Designing a minibinder against a DUF1801 protein

A tyrosine, one of an adjacent pair on a short helix, is the landmark of this site on a DUF1801 domain-containing protein from Mycoplasmatota. Its ring offers a broad surface for packing, with loops and charged side chains on either side. The binder is a helical miniprotein of 89 residues. All structures here are computed, and every statement about binding is a prediction drawn from a modelled interface rather than a measurement.

The target sequence, which may be one domain of the protein, is: MPKEGIFYMVEEKTPEGIRHDLHYANKQIIPLQQSCLKFLNELCIAHLTTLKGRLDAIRLRFNLHKNIPIYISPCLVLMTVKAGNKKYYLNYYKIAETKNLGKGKTLIAFVDGNSLILDVSITVLQNRIKTVERLLKEGPF

The starting binder sequence is: MKTKDEKELEELRKKMSRMDELALEKAGDDMVKGEIHRLHLEYSRRAEKNKINAKEFRKMFKEFLKELREILKGNEELDKEAEKVEKEL

Backbone model:
């Protein structure tokens, strides 16, 4: 399964436990057999690195302290956003637009025309996007 | 209730996304895939920011196809599909 098809991943706390879902191209939703972080770490291990190592390097090089972008490849950079009982890992390259819906809600328009409504302010999302764009502009990528 | 223009825009975005997927499938490495992603993202964001209508989207889509073919210059399957899609625009 090519990583460039990943639109986002979501970790959801439910009464039955924590669900980890992968939202993939063509509106496919794939339940993960492991946590989102373990899945991402396996992608890093395939390139002889670790997720922690990558996050530590970005933190130190860019003097970032929280909500550090997860750089996997030139085709997959994830931003983390917590909204209620859900934690999202959003692929920067799939986000065409963010729209303020008011009342602390934001709509994400993806590049394929699909959308996602998050219980988070547009400012939070826009700050995440700006951080990724700084990383991509100033980094050795 | 979606307007006729909004329905056409939805279909055009799906077509552009399918062309992106084909190009990614034909790309040989992650660096080329990154170029394709950035191109698709640039055009998608331009369309959303400027709130372009279906007519403007079709014009932009033709430009997208031209640039996409330059990234994968010499790929016959991509060229054939791009020509087919362009005729439908």

In the starting model, the binder's second helix runs across the site. Its H37, R38 and L41 gather around the target's Y93, while D30 and K33 at one end, and R45 and E48 at the other, form salt bridges. The first helix makes lighter contact alongside. Each design below makes one swap in the baseline, meaning the best binder so far, and is compared with it.

Design 1. The swap H40W replaces a histidine on the second helix that packs against the target's V111. The result is a large predicted loss, and the starting binder remains the baseline. The model finds no reliable placement for the variant, so there are no new contacts to interpret. Tryptophan might seem a natural partner for valine, but its double ring is much larger than that of histidine and may not fit between the helix and the target loop.

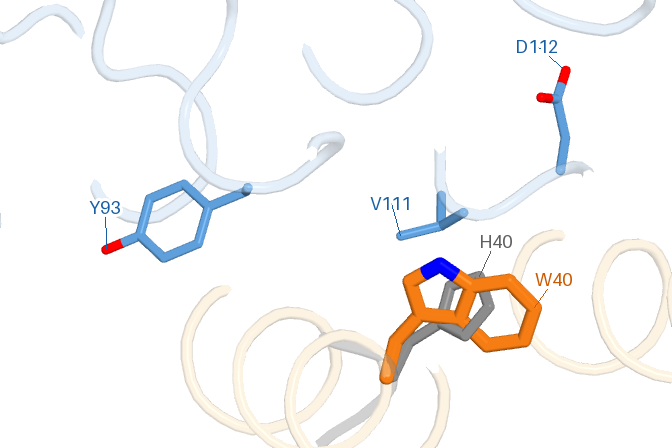
The H40W swap near target Y93, V111 and D112, with the old side chain in gray, the new one in orange and target residues in blue. Throughout, dashed lines are the polar contacts of just the one model drawn; a bond that most other predictions lack is treated as absent in the text.

Design 2. E48R reverses the charge of a glutamate that lies against target E97 and forms a salt bridge with target K99. Predicted affinity rises sharply, and this design becomes the baseline. The arginine forms a salt bridge with E97 and packs on A96, E97 and A109. Elsewhere, binder K33 gains contact with target C75, and binder H37 gains a hydrogen bond to target K94. Arginine probably suits the spot because it pairs with the neighbouring acid while laying its long chain over small nonpolar residues, benefits that appear to outweigh the loss of the K99 bridge.

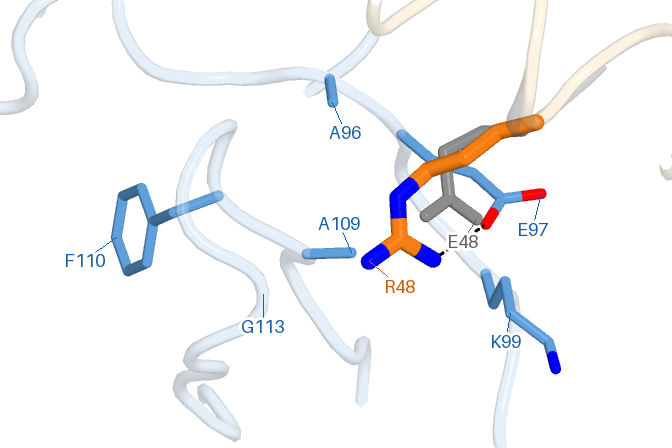
The E48R swap, shown with target A96, E97, K99 and A109.

Design 3. R13Y alters the first helix, where the arginine only grazes the target loop of V111, D112 and G113. This design scores far below the baseline and is set aside. The tyrosine packs on target G113, but the recently gained contacts of binder K33 with C75 and binder H37 with K94 disappear. A rigid ring at this edge may shift the binder's seating, or the arginine's charge may be useful near D112. The local contacts alone do not explain so large a drop.

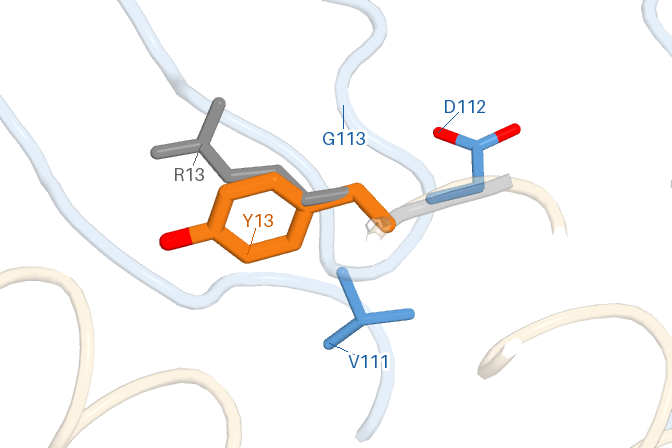
The R13Y swap beside target V111, D112 and G113.

Design 4. In L41V, the residue exchanged is a leucine that rests on both target tyrosines, Y92 and Y93. The modelled interaction gets much weaker, so leucine stays. Valine keeps Y93 and touches V111, but no longer reaches Y92. Binder R45 gains a hydrogen bond to the Y92 backbone while losing its salt bridge with target E133. Farther along the helix, M31 and K33 lose their packing on target P74 and C75, and D30 comes close to the similarly charged target E4. The likely reading is that valine is too short to span the tyrosine pair, and the helix settles less favorably as a result.

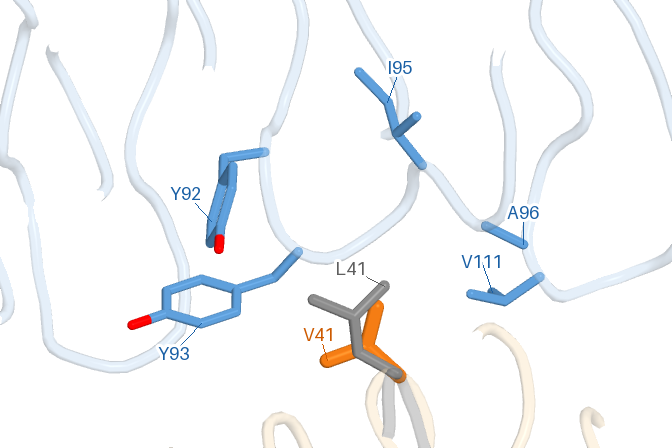
The L41V swap among target Y92, Y93 and V111.

Design 5. L41M puts methionine in place of the same leucine, between target Y92 and Y93. Predicted affinity is essentially unchanged, and the baseline is retained. Methionine packs on both rings, as leucine does. A new salt bridge from binder D20 to target K94 and a hydrogen bond from binder R45 to the Y92 backbone bring no clear benefit. Taken with the valine result, this suggests that position 41 needs a nonpolar side chain with enough reach, while its exact shape can vary.

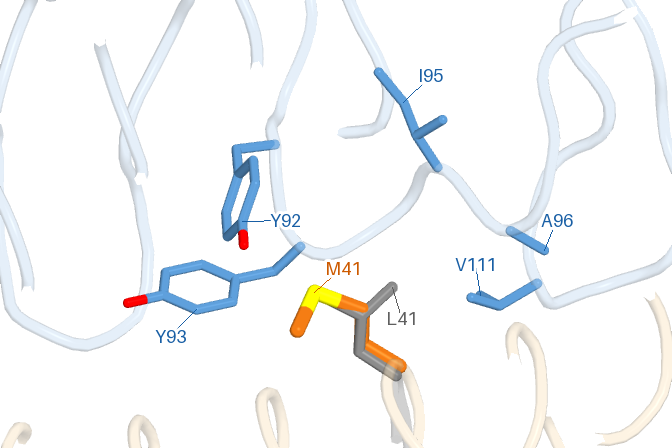
The L41M swap, with target Y92, Y93 and nearby V111.

Design 6. R45F exchanges an arginine with several roles: it packs on target Y92 and A96, hydrogen bonds to Y92 and the backbone of I95, and forms a salt bridge with E133. Predicted affinity falls steeply, and the swap is dropped. No dependable binding arrangement emerges for this variant. Phenylalanine could in principle pack against a tyrosine, but it offers neither hydrogen bond donors nor a positive charge. Losing that polar network is the probable cause.

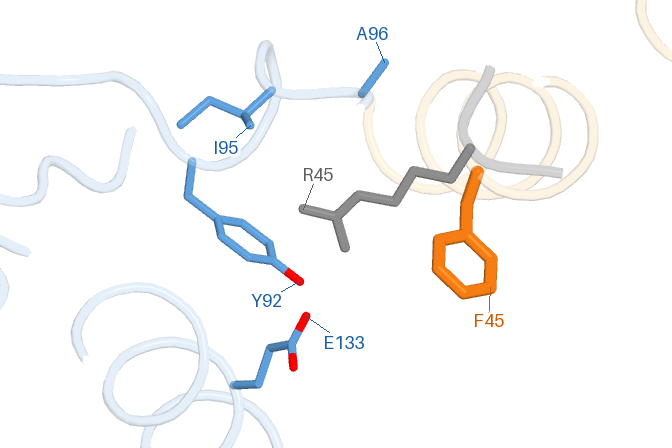
The R45F variant laid onto the earlier design's pose, with target Y92, I95, A96 and E133.

Design 7. The histidine replaced in H37Q packs on target E4, C75 and Y93, and hydrogen bonds to K94 and to the backbones of E4 and C75. The swap brings a predicted gain, and the binder carrying E48R/H37Q becomes the baseline. Glutamine keeps the hydrogen bonds to K94 and the C75 backbone, along with the packing on Y93. It gives up E4 and the packing on C75, which binder D30 now touches. A flexible amide, able both to donate and to accept hydrogen bonds, may meet these partners with better geometry than a ring allows. A shorter list of contacts need not mean a poorer fit.

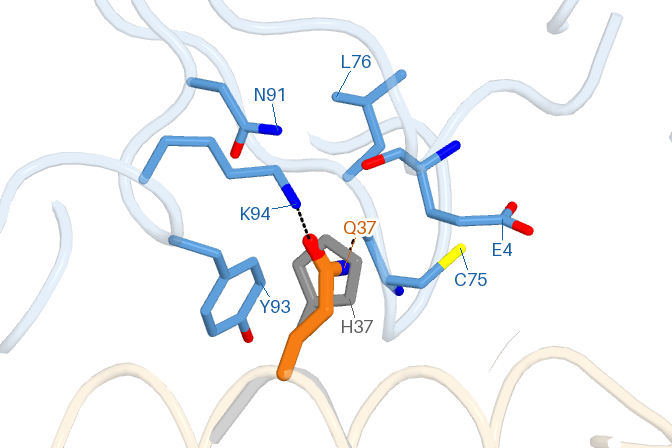
The H37Q swap, shown with target E4, C75, Y93 and K94.

Design 8. R18E reverses a charge on the first helix, at a position with no persistent contact with the target. The design scores about level with the baseline, which is kept. The glutamate likewise finds no partner. Charge at this position seems to matter little, presumably because the side chain lies too far from the target surface.

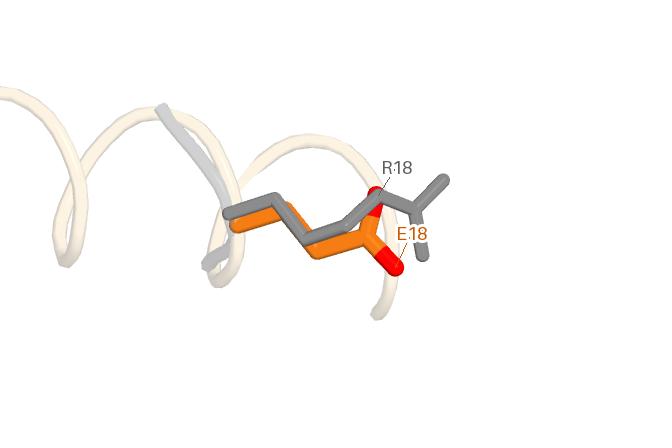
The R18E swap, with no target residue close enough to be drawn.

Design 9. R48K substitutes lysine for the arginine that bridges to target E97 and packs on A96, E97 and A109, close to the positive K99. Predicted affinity is far lower, and arginine is retained. The model cannot settle on a trustworthy complex, so the explanation is tentative. Since lysine preserves the charge, a positive side chain is evidently not sufficient here. Arginine's flat guanidinium group, with its longer reach and broader hydrogen bonding, may be what fits this patch.

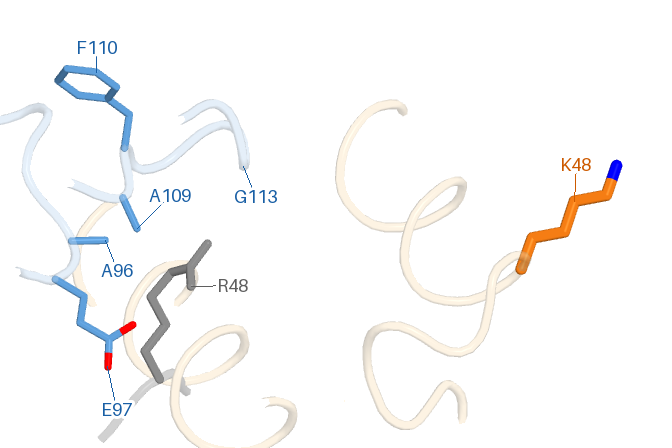
The R48K variant laid onto the earlier design's pose, near target A96, E97 and A109.

Design 10. V32T changes a valine that belongs to the second helix but makes no lasting contact with the target. The modelled interaction holds steady, and the baseline stands. Threonine, similar in shape but carrying a hydroxyl, also stays clear of the target. Belonging to the binding helix does not by itself make a residue part of the interface.

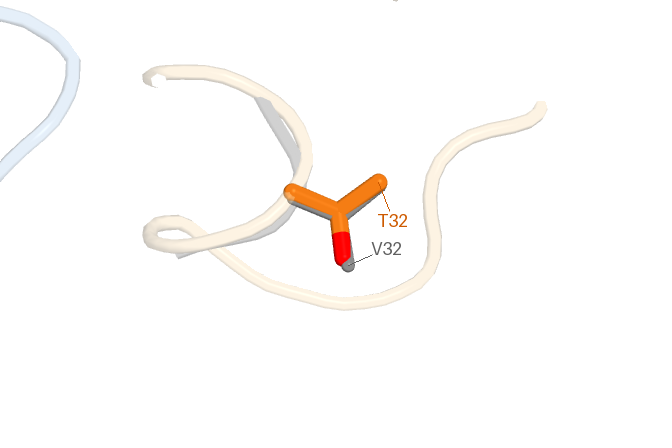
The V32T swap, with no target residue within drawing range.

Design 11. M60S shortens a methionine on the third helix, out of regular contact with the target. There is no appreciable predicted gain or loss, and the swap is not carried forward. Serine makes no steady target contact either, although binder D30 picks up a hydrogen bond to target S73. The interface appears indifferent to this position, which says little about how the swap might affect the stability of the binder itself.

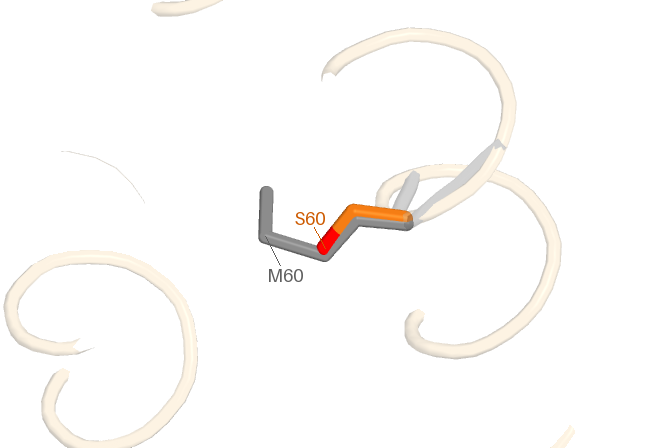
The M60S swap, with no target residue near enough to show.

Design 12. E11A removes an acidic side chain from the first helix, where it has no stable partner on the target. Predicted affinity stays about where it was, as does the baseline. Alanine adds no contact, and a hydrogen bond between binder E21 and target N26 drops out. That peripheral bond probably contributes little.

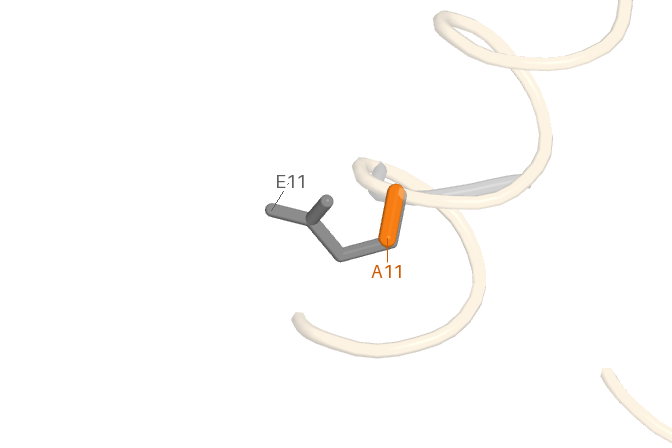
The E11A swap, with no target residues close enough to appear.

Design 13. D30N neutralizes an aspartate that forms a salt bridge with target K3 and packs along S73, P74 and C75. The modelled interaction gets weaker, so aspartate stays. Asparagine retains only the contact with P74. Because the two side chains are nearly the same size, the missing negative charge is the likeliest cause, with the reduced packing on the loop perhaps adding to it.

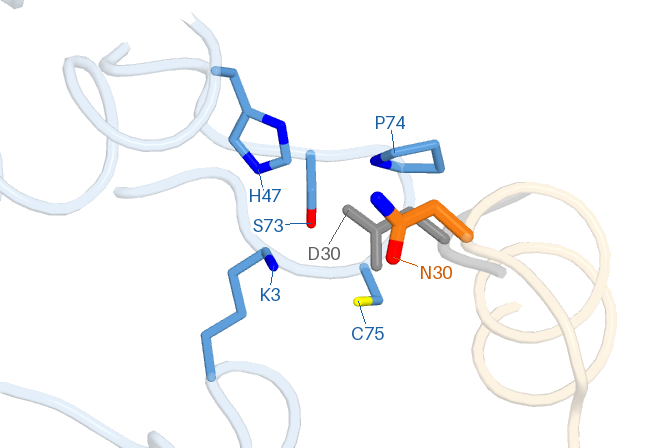
The D30N swap, shown with target K3, S73, P74 and C75.

Design 14. G34L adds a side chain where the binder's glycine only brushes target P74 and C75. The design scores much the same as the baseline and is not adopted. Leucine packs on target P74 and Y93, binder D20 bridges to target K94, and binder E21 touches target A25. Against this, binder D30 loses its bridge to K3 and its packing on S73 and P74, and binder K14 approaches the like-charged target K27. The gains and losses plausibly cancel: there is room for leucine, but at a cost to its neighbour.

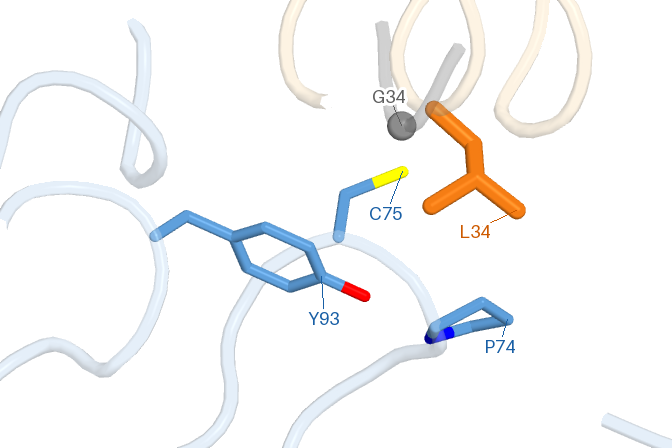
The G34L swap beside target P74, C75 and Y93.

Design 15. M31Q replaces a methionine that leans on target P74. Predicted affinity neither rises nor falls appreciably, leaving the baseline in place. Glutamine makes the same contact with the proline. This edge position seems content with a side chain of similar length, whether its tip is polar or not.

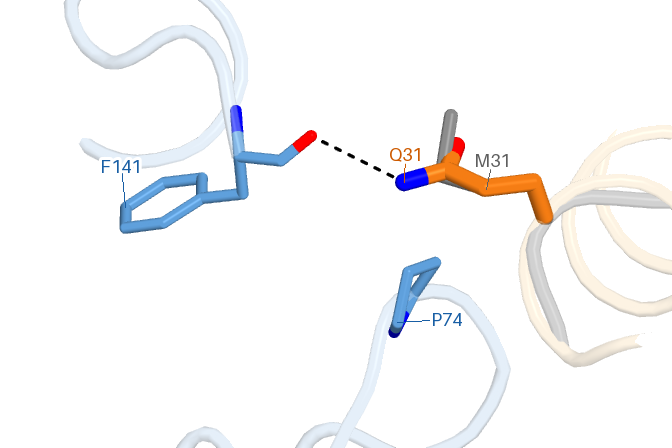
The M31Q swap near target P74 and F141.

Design 16. R48E restores the original glutamate, now alongside Q37, in place of the arginine that pairs with target E97 and covers A96 and A109. The outcome is a predicted loss, and R48 stays. Glutamate touches only E97, acid against acid, and does not recover its original bridge to K99. This supports the inference that arginine's value lies in combining the E97 bridge with packing across the neighbouring alanines.

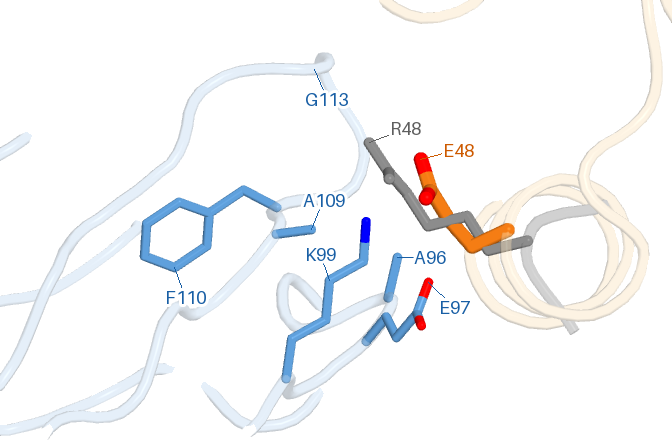
The R48E swap, with target A96, E97, K99 and A109.

Design 17. L24K places a positive charge on the first helix, where leucine packs against target E4. The modelled interaction is about as strong as before, and the baseline is unchanged. Lysine packs on E4 without forming a salt bridge, and it sits close to the positive target K94. Binder Q37 gains a hydrogen bond to the Y93 backbone, while D30 and M31 lose some packing on the loop from S73 to C75, and binder K14 nears target K27. Any attraction to E4 may be offset by the nearby positive charge.

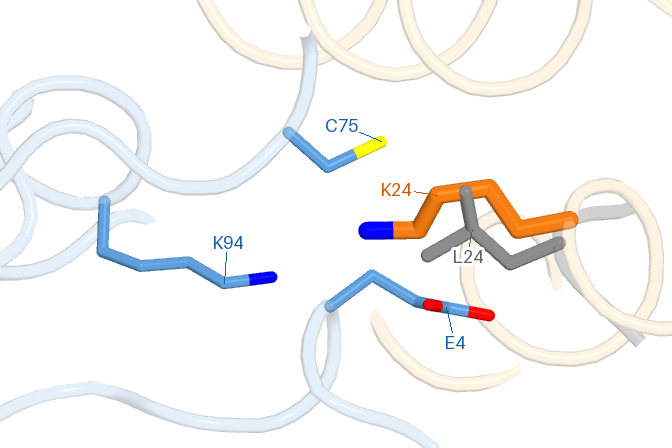
The L24K swap, shown with target E4, C75 and K94.

The best design overall is design 7, carrying H37Q/E48R. It scores far above the starting binder, and its interface is modelled with confidence.

Its sequence is: MKTKDEKELEELRKKMSRMDELALEKAGDDMVKGEIQRLHLEYSRRARKNKINAKEFRKMFKEFLKELREILKGNEELDKEAEKVEKEL

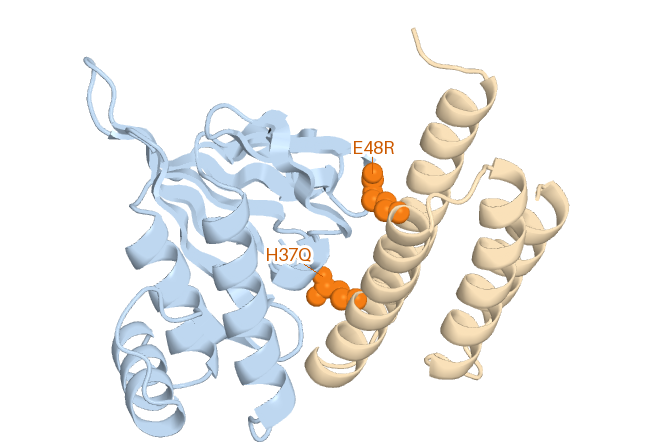
The whole final complex, with the target in pale blue, the binder in pale orange and the changed side chains Q37 and R48 as orange spheres.

For this target, the predictions favor a helix with a nonpolar centre and well-matched polar groups on both sides. At the centre, binder position 41 needs leucine or methionine to span target Y92 and Y93. Beside it, glutamine is preferred to histidine at position 37, where it hydrogen bonds to target K94 and the C75 backbone. At one end, arginine at 45 engages target Y92, the I95 backbone and E133, and arginine at 48 pairs with E97 while covering A96 and A109. At the other, aspartate at 30 meets target K3 and the neighbouring loop.

The models argue against shortening position 41 to valine, neutralizing position 30, putting phenylalanine at 45, or using lysine or glutamate at 48. They also disfavor tryptophan at 40 and tyrosine at 13, both beside the target's V111 loop. Positions 11, 18, 32 and 60, away from the interface, and 24, 31 and 34, at its margin, tolerate the swaps tried but yield no predicted gain.